User: What surface does this antibody Fv cover on its target, a GTPase HflX N-terminal domain-containing protein from Actinomycetes?

Target sequence: MVLAGKDALLVGYFSAEQKRYTVLMDELAAAVETLGARVVGRSVQRRGVSDGGVRTMDRPYSSRTLVSGGKVREIASACERTGAEAVVFLNPLTDHQREVLSETFGCSVISAVDLPA

Starting heavy and light chains: VH: QVQLQESGPGLVKPSQTLSLTCTVSGYSIDFIFWWNWIRQHPGKGLEWIGYINGGGKTNYNPSLKSRVTISRDTSKNQFSLKLSSVTAADTAVYYCARRFTPKMYWGQGTLVTVSS VL: DVVMTQSPLSLPVTLGQPASISCRSSQSLLSSKGLPAVEWFQQRPGQSPRLLIYGVSKRHSGVPDRFSGSGSGTDFTLKISRVEAEDVGVYYCYQRLGNLYTFGQGTKLEIK

Predicted starting complex, target first:
């Protein structure tokens, strides 16, 4: 995946227990910008106890999309509004999640672990 | 803040396997980072050994590849180095390090001596 | 294989004077978008290494502006405009090209 010269939207999904999520998103932005992309927006979803109890706090919100359906629609709308050419997830994605999200957003979807080392 | 702590035996006999573990706090090792092993030889310099990334993919220094395995235990938030068939030339301070350019964080290092 | 060769290996310097460390690669270092993968690390006595310079010339956060990096192709330089006592240590150049990551031999900077 080539990010250089592209407008990118950043996405992170976190347990509510992850208090440093803004630092992690800033590190993702720095990594993406070091590769020559422009960050045009960020979207964060945090999952707490009230969203599904203690046992679900460490799990994806959805096995198909990682994030909730509402968040998927929010990101899709942001992609249209900003003209984003790529959506970069901080979290690892399964091949299935990547396919579903790419079809939904109409652009490249990649995970931070797929970036060059 | 990120903390990395190396642990393992400080003395290993020739022909045995050197085994080290890096315990990580602050972030999950299966998240996004590159988890490296780097060593520093006495009187010489730094040598990159290899990494395992958040997705479990490994990459090794070609000069060591036949003897190196880097693995992880996500339940303990640890990643490990095994270097087989050691000789005195493998005596070094061993560091673990977290990389996500432009950032890099190093452990304190642990001396491993290979001696009969 | 890429070899990174540093010069000098020992560098005694008077406080307040400039210092310069050279690093030469055995092959031209290429980037798909002109993003060079040359870095400089500093290791103070008794400490772990720390990143000083990345992308040939960009200072890592918290690195004083008396440190600068430059170069292209096969030749790269780290400069310290005015050496301070805290700059004592070993300096390594480092390259990341393809799947091979290589350090130079190190340059020991000492105060005369």

Advisor: It covers a largely hydrophobic surface, made of the target's helical stretch from L24 to L35, the loop around L90, and the C-terminal residues A112 to A117. The acidic E27 and D114 lie among them. Numbering runs sequentially along each chain. Every structure and binding outcome here comes from a model, and none is measured.

User: Say we put heavy-chain K103->S into the starting design. Gain, loss, or no real change in predicted binding?

Advisor: A predicted gain. In CDR-H3, the lysine has no lasting contact with the target, whereas serine rests against target E27. The shorter side chain may settle more easily beside the helix. Heavy-chain I32 also picks up target V113, while heavy-chain W34 loses V113 and L115. This design becomes the current lead.

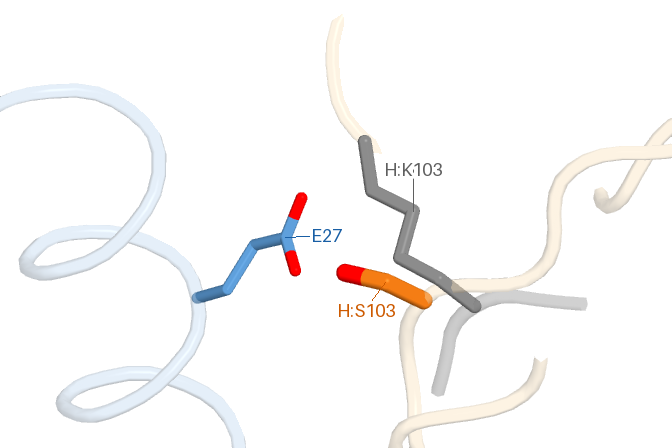
Heavy-chain K103->S beside target E27, with the old side chain gray, the new one orange and target residues blue. Dashes in these pictures mark polar contacts in a single prediction; the text counts only contacts that most of the models share.

User: Does adding heavy-chain I32->V leave predicted binding better or worse than the current lead's?

Advisor: Better, by prediction. This CDR-H1 isoleucine touches target L90, P92, A112 and V113, and valine keeps only L90 and A112. However, heavy-chain W34 and N53 now reach V113, and heavy-chain F100 trades target L115 for L90. Removing a methyl group may let the neighbours fit more closely. The mutation joins the current lead.

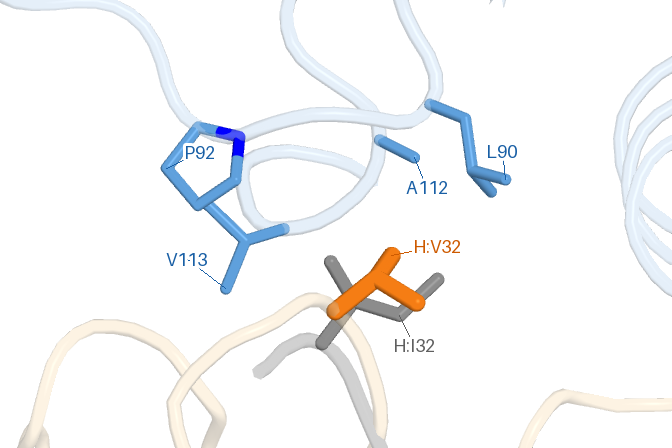
Heavy-chain I32->V with target L90, P92, A112 and V113.

User: What is the expected outcome of heavy-chain G55->K relative to the current lead?

Advisor: Likely improved. The CDR-H2 glycine only grazes target V113. Lysine lies against V113 and forms a salt bridge with target D114, which plausibly outweighs having the positive target R98 nearby. Heavy-chain F31 gains target P92, and heavy-chain N53 lets go of V113. The current lead now carries heavy-chain K103->S + I32->V + G55->K.

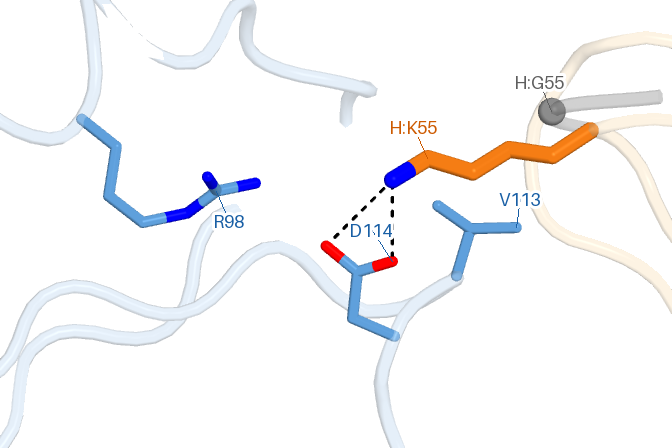
Heavy-chain G55->K with target R98, V113 and D114.

User: Choose a label for heavy-chain T101->L: beneficial, detrimental, or neutral.

Advisor: Strongly detrimental, the model predicts. The CDR-H3 threonine brushes target A31, T34 and A117. Leucine presses on T34, but heavy-chain S103 loses target E27, and heavy-chain Q1 loses target R20. A larger side chain here may push the loop out of position. Threonine stays.

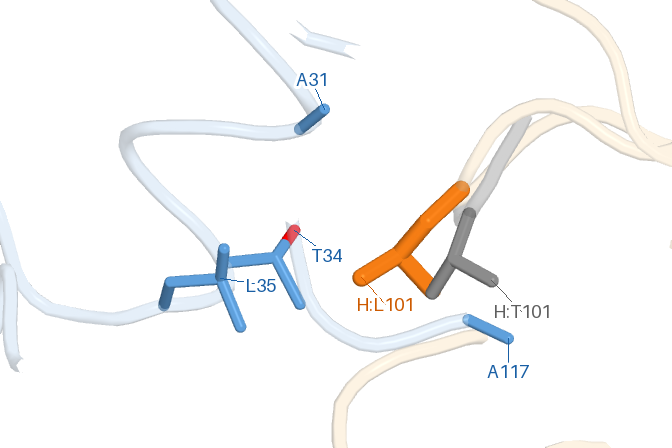
Heavy-chain T101->L with target A31, T34, L35 and A117.

User: Suppose we make heavy-chain W34->Y. Gain, loss, or no real change?

Advisor: A large predicted loss. The CDR-H1 tryptophan lies against target V113 and A117. Tyrosine keeps A117 and hydrogen-bonds to the backbone of target L115, but gives up V113, and heavy-chain F31 loses target N91. The broad indole ring probably covers this nonpolar stretch in a way that the hydrogen bond cannot replace. The current lead keeps tryptophan.

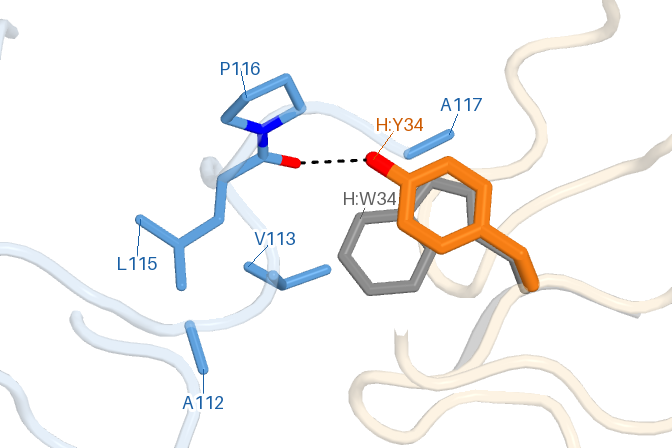
Heavy-chain W34->Y with target residues A112, V113, L115, P116 and A117.

User: Is the binder better or worse off with heavy-chain V32->A?

Advisor: Worse, as modelled. Valine touches target L90 and A112, while alanine touches A112 and V113 and misses L90. Next door, heavy-chain F31 shifts from target N91 and P92 to F14 and L24. Alanine seems too small to fill the space beside L90, so valine remains.

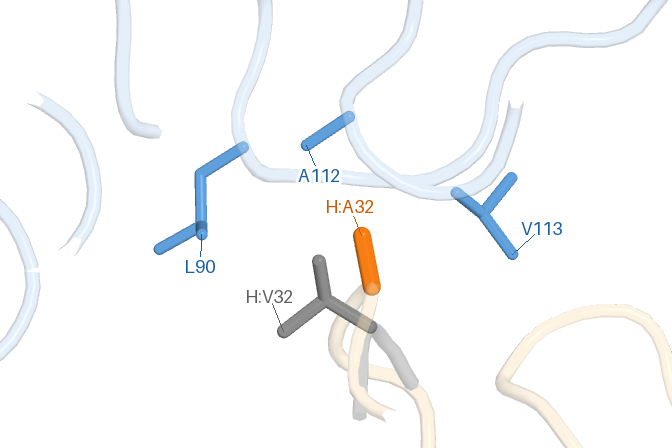
Heavy-chain V32->A with target L90, A112 and V113.

User: Report the expected outcome of heavy-chain F100->L against the current lead.

Advisor: Likely comparable. This CDR-H3 phenylalanine spans target E27, L28, A31, L90 and A112, and leucine retains just E27 and A31. Meanwhile heavy-chain V32 gains target N91 and P92, and heavy-chain W34 gains target L115, which may compensate. An aromatic ring appears dispensable here, but with no advantage to leucine, the current lead is unchanged.

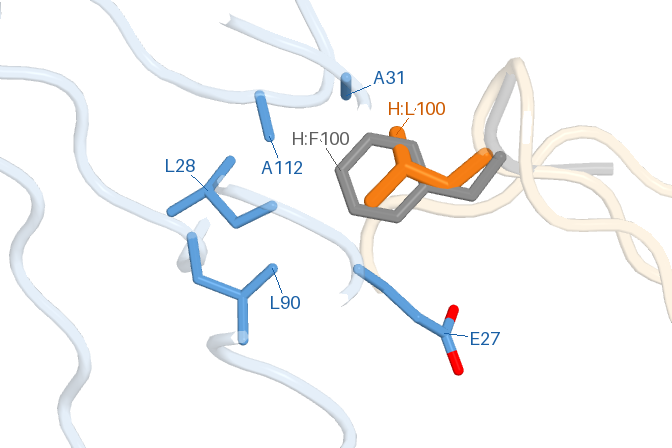
Heavy-chain F100->L with target E27, L28, A31, L90 and A112.

User: Would you call heavy-chain K55->E beneficial, detrimental, or neutral?

Advisor: Detrimental in the prediction. Glutamate still rests on target V113, but the salt bridge to target D114 gives way to two negative charges close together. Escaping the repulsion from target R98 apparently does not make up for that, which suggests that D114 is the charge to complement. Lysine is kept.

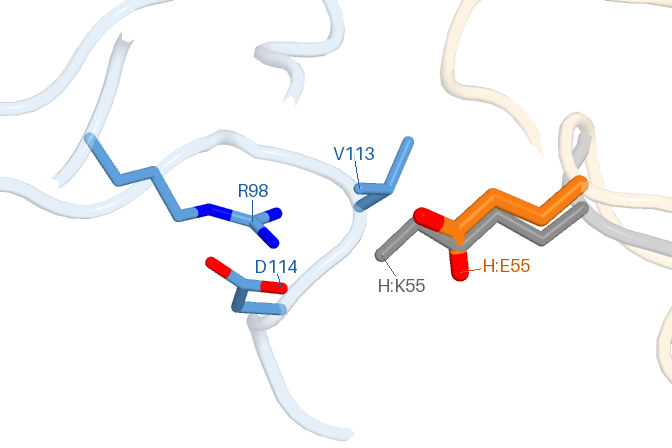
Heavy-chain K55->E with target R98, V113 and D114.

User: If we engineer in heavy-chain T101->I, is that a gain, a loss, or no real change?

Advisor: A predicted loss, though milder than with leucine. Where threonine lightly touches target A31, T34 and A117, isoleucine leans on target L35. Heavy-chain S103 again loses target E27. Both replacements are bigger and lack threonine's hydroxyl, so either size or polarity could be responsible. The mutation is dropped.

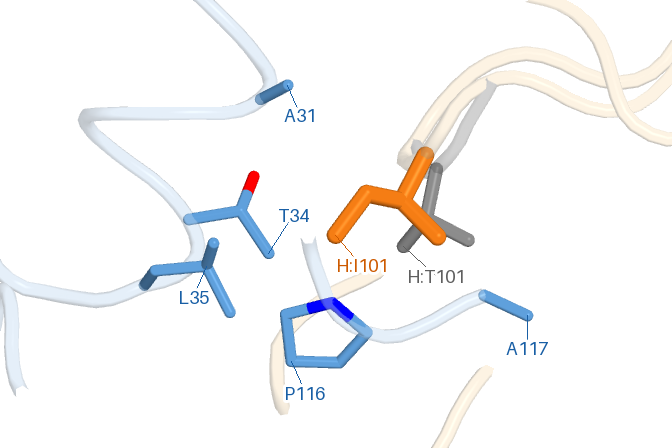
Heavy-chain T101->I with target A31, T34, L35, P116 and A117.

User: Tell me whether heavy-chain V32->M does better or worse than the current lead.

Advisor: It is predicted to do worse. Methionine touches target L90 and A112 just as valine does, but heavy-chain F100 loses L90. The longer side chain may crowd that shared patch. With isoleucine, alanine and methionine all behind valine, this position seems to need a close match in size. Valine stays.

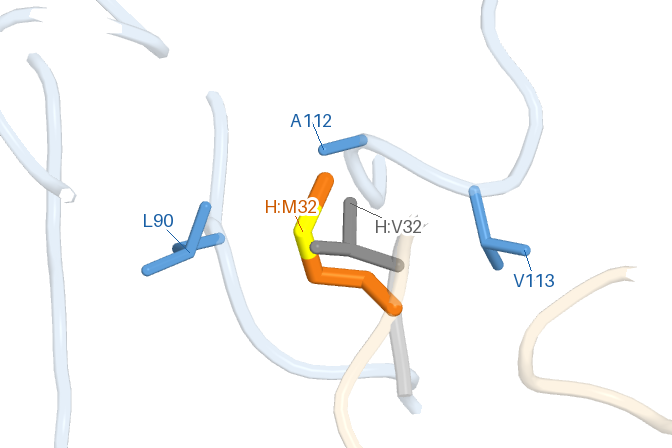
Heavy-chain V32->M with target L90, A112 and V113.

User: What should we expect from heavy-chain S103->E?

Advisor: Predicted binding is likely comparable. Glutamate lies against target E27 as serine does, with no evident penalty for the shared negative charge. So smallness alone does not explain serine's advantage over lysine. What serine and glutamate have in common is contact with E27, which lysine does not hold. The current lead keeps serine.

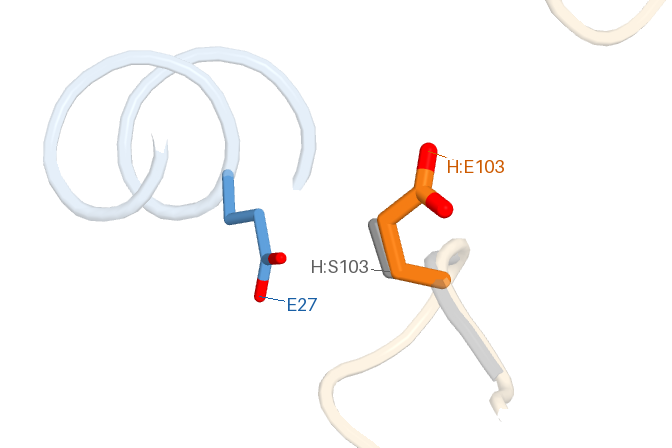
Heavy-chain S103->E beside target E27.

User: Pick a label for heavy-chain Y105->S: beneficial, detrimental, or neutral.

Advisor: Neutral, according to the model. This tyrosine at the end of CDR-H3 only skims target E27, and serine makes no persistent contact, so there is probably little to lose. Heavy-chain Q1 parts from target R20, as it does in both neutral and weaker designs, so that contact says little about the outcome. The mutation is not carried forward.

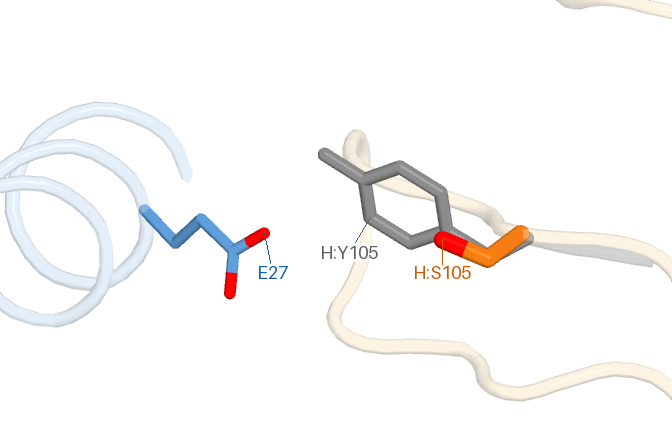
Heavy-chain Y105->S near target E27.

User: Say we introduce heavy-chain K55->Y. Gain, loss, or no real change?

Advisor: A large loss is predicted. Tyrosine lies against target P92, V113 and D114, and hydrogen-bonds to target R98 and the backbone of target L93. Heavy-chain Y105 also gains a hydrogen bond to target E27. Yet lysine's salt bridge with D114 is gone. That may contribute, but the contacts do not explain why tyrosine fares so poorly when even glutamate costs less. Lysine remains.

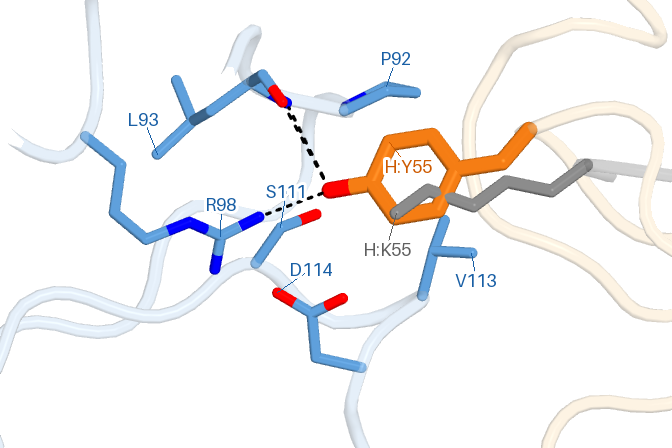
Heavy-chain K55->Y with target P92, L93, R98, S111, V113 and D114.

User: Does light-chain K33->V leave the binder better or worse than the current lead?

Advisor: Neither; predicted binding looks about equal. The CDR-L1 lysine touches V2 and A4 at the target's N-terminus, and valine keeps no regular contact. Those peripheral contacts appear to contribute little. The current lead stays as it is.

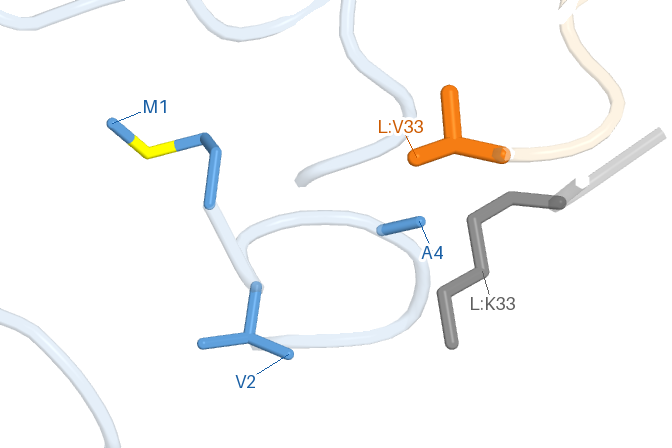
Light-chain K33->V with target M1, V2 and A4.

User: Give the expected outcome of heavy-chain R98->A relative to the current lead.

Advisor: Likely impaired, and severely. This CDR-H3 arginine forms a salt bridge with target E27. With alanine, the model cannot place the binder reliably, so there are no new contacts to describe. The charge pair is probably an anchor, though the arginine could also support the loop's shape. It is retained.

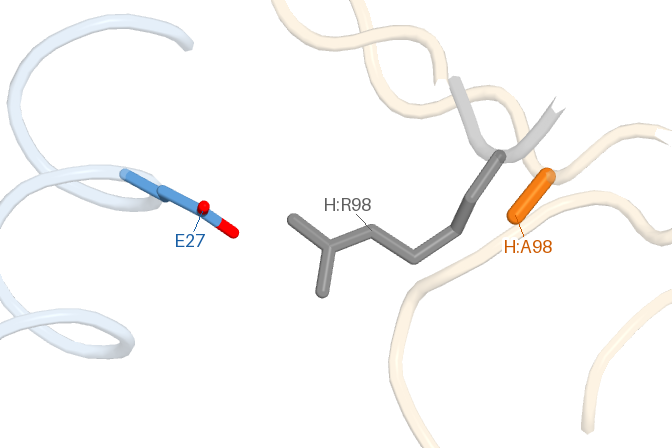
Heavy-chain R98->A with target E27.

User: Is light-chain Y101->F beneficial, detrimental, or neutral?

Advisor: Neutral, as predicted. At this CDR-L3 position, tyrosine and phenylalanine both just graze target A117, so the hydroxyl seems to add little. Far away, target R20 exchanges its contact with heavy-chain Q1 for a hydrogen bond to the backbone of heavy-chain G26. The current lead keeps tyrosine.

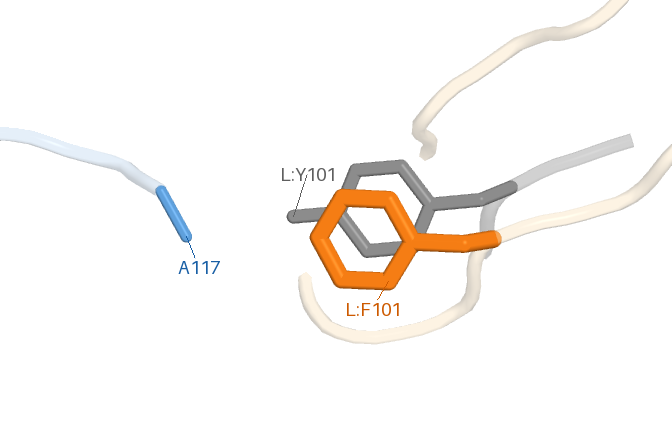
Light-chain Y101->F near target A117.

User: Suppose we make heavy-chain F100->P. Gain, loss, or no real change?

Advisor: A large predicted loss. Phenylalanine bridges the target's helix at E27, L28 and A31 to its L90 and A112, while the proline design yields no dependable binding arrangement. Since leucine is tolerated, losing the aromatic ring is unlikely to be the whole cause. Proline restricts the backbone and removes its amide hydrogen, which may distort CDR-H3. Phenylalanine stays.

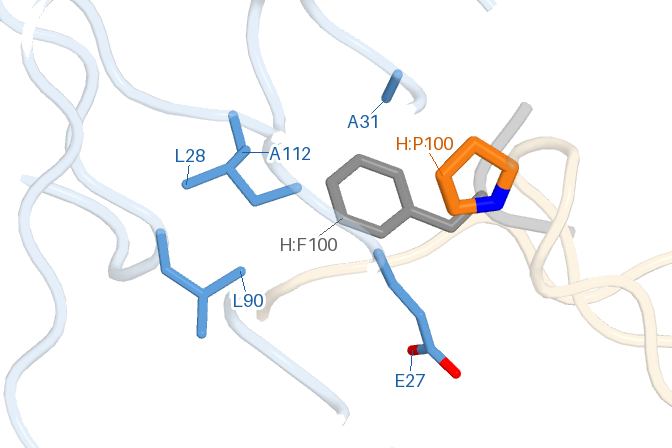
Heavy-chain F100->P with target E27, L28, A31, L90 and A112.

User: Which design comes out best overall?

Advisor: The one with heavy-chain K103->S + I32->V + G55->K and the original light chain. It is predicted to bind far better than the starting design, and its interface is modelled with confidence.

Final sequences: VH: QVQLQESGPGLVKPSQTLSLTCTVSGYSIDFVFWWNWIRQHPGKGLEWIGYINGKGKTNYNPSLKSRVTISRDTSKNQFSLKLSSVTAADTAVYYCARRFTPSMYWGQGTLVTVSS VL: DVVMTQSPLSLPVTLGQPASISCRSSQSLLSSKGLPAVEWFQQRPGQSPRLLIYGVSKRHSGVPDRFSGSGSGTDFTLKISRVEAEDVGVYYCYQRLGNLYTFGQGTKLEIK

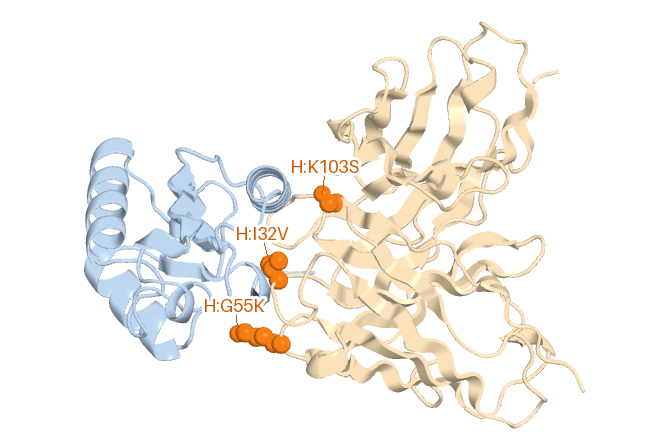
The whole final complex, with the target pale blue, the binder pale orange and the side chains that differ from the start as orange spheres.

User: So what does this target want from a binder?

Advisor: The predictions favor positive side chains opposite its acidic residues: heavy-chain R98 for target E27, and heavy-chain K55 for target D114. Between them, they favor well-fitted hydrophobic groups on the heavy chain. That means valine at 32 against target L90 and A112, tryptophan at 34 across target V113 and A117, and phenylalanine or leucine at 100 on the helix. Heavy-chain 101 does best as threonine, and 103 accepts serine or glutamate.

Heavy-chain Y105 and light-chain K33 and Y101 tolerate the replacements tried. Other modelled contacts remain untested, including heavy-chain Y27 and F33 on target L24, heavy-chain F31 on the target's L90 loop, and light-chain R96 with the backbone of target A117.

On the heavy chain, the predictions argue against giving up either salt bridge, and against a larger or smaller residue at 32, tyrosine at 34, proline at 100, bulky hydrophobic residues at 101 and lysine at 103. They also give no reason to chase extra contacts for their own sake, since the tyrosines at 34 and 55 both add hydrogen bonds and both are predicted to bind much worse.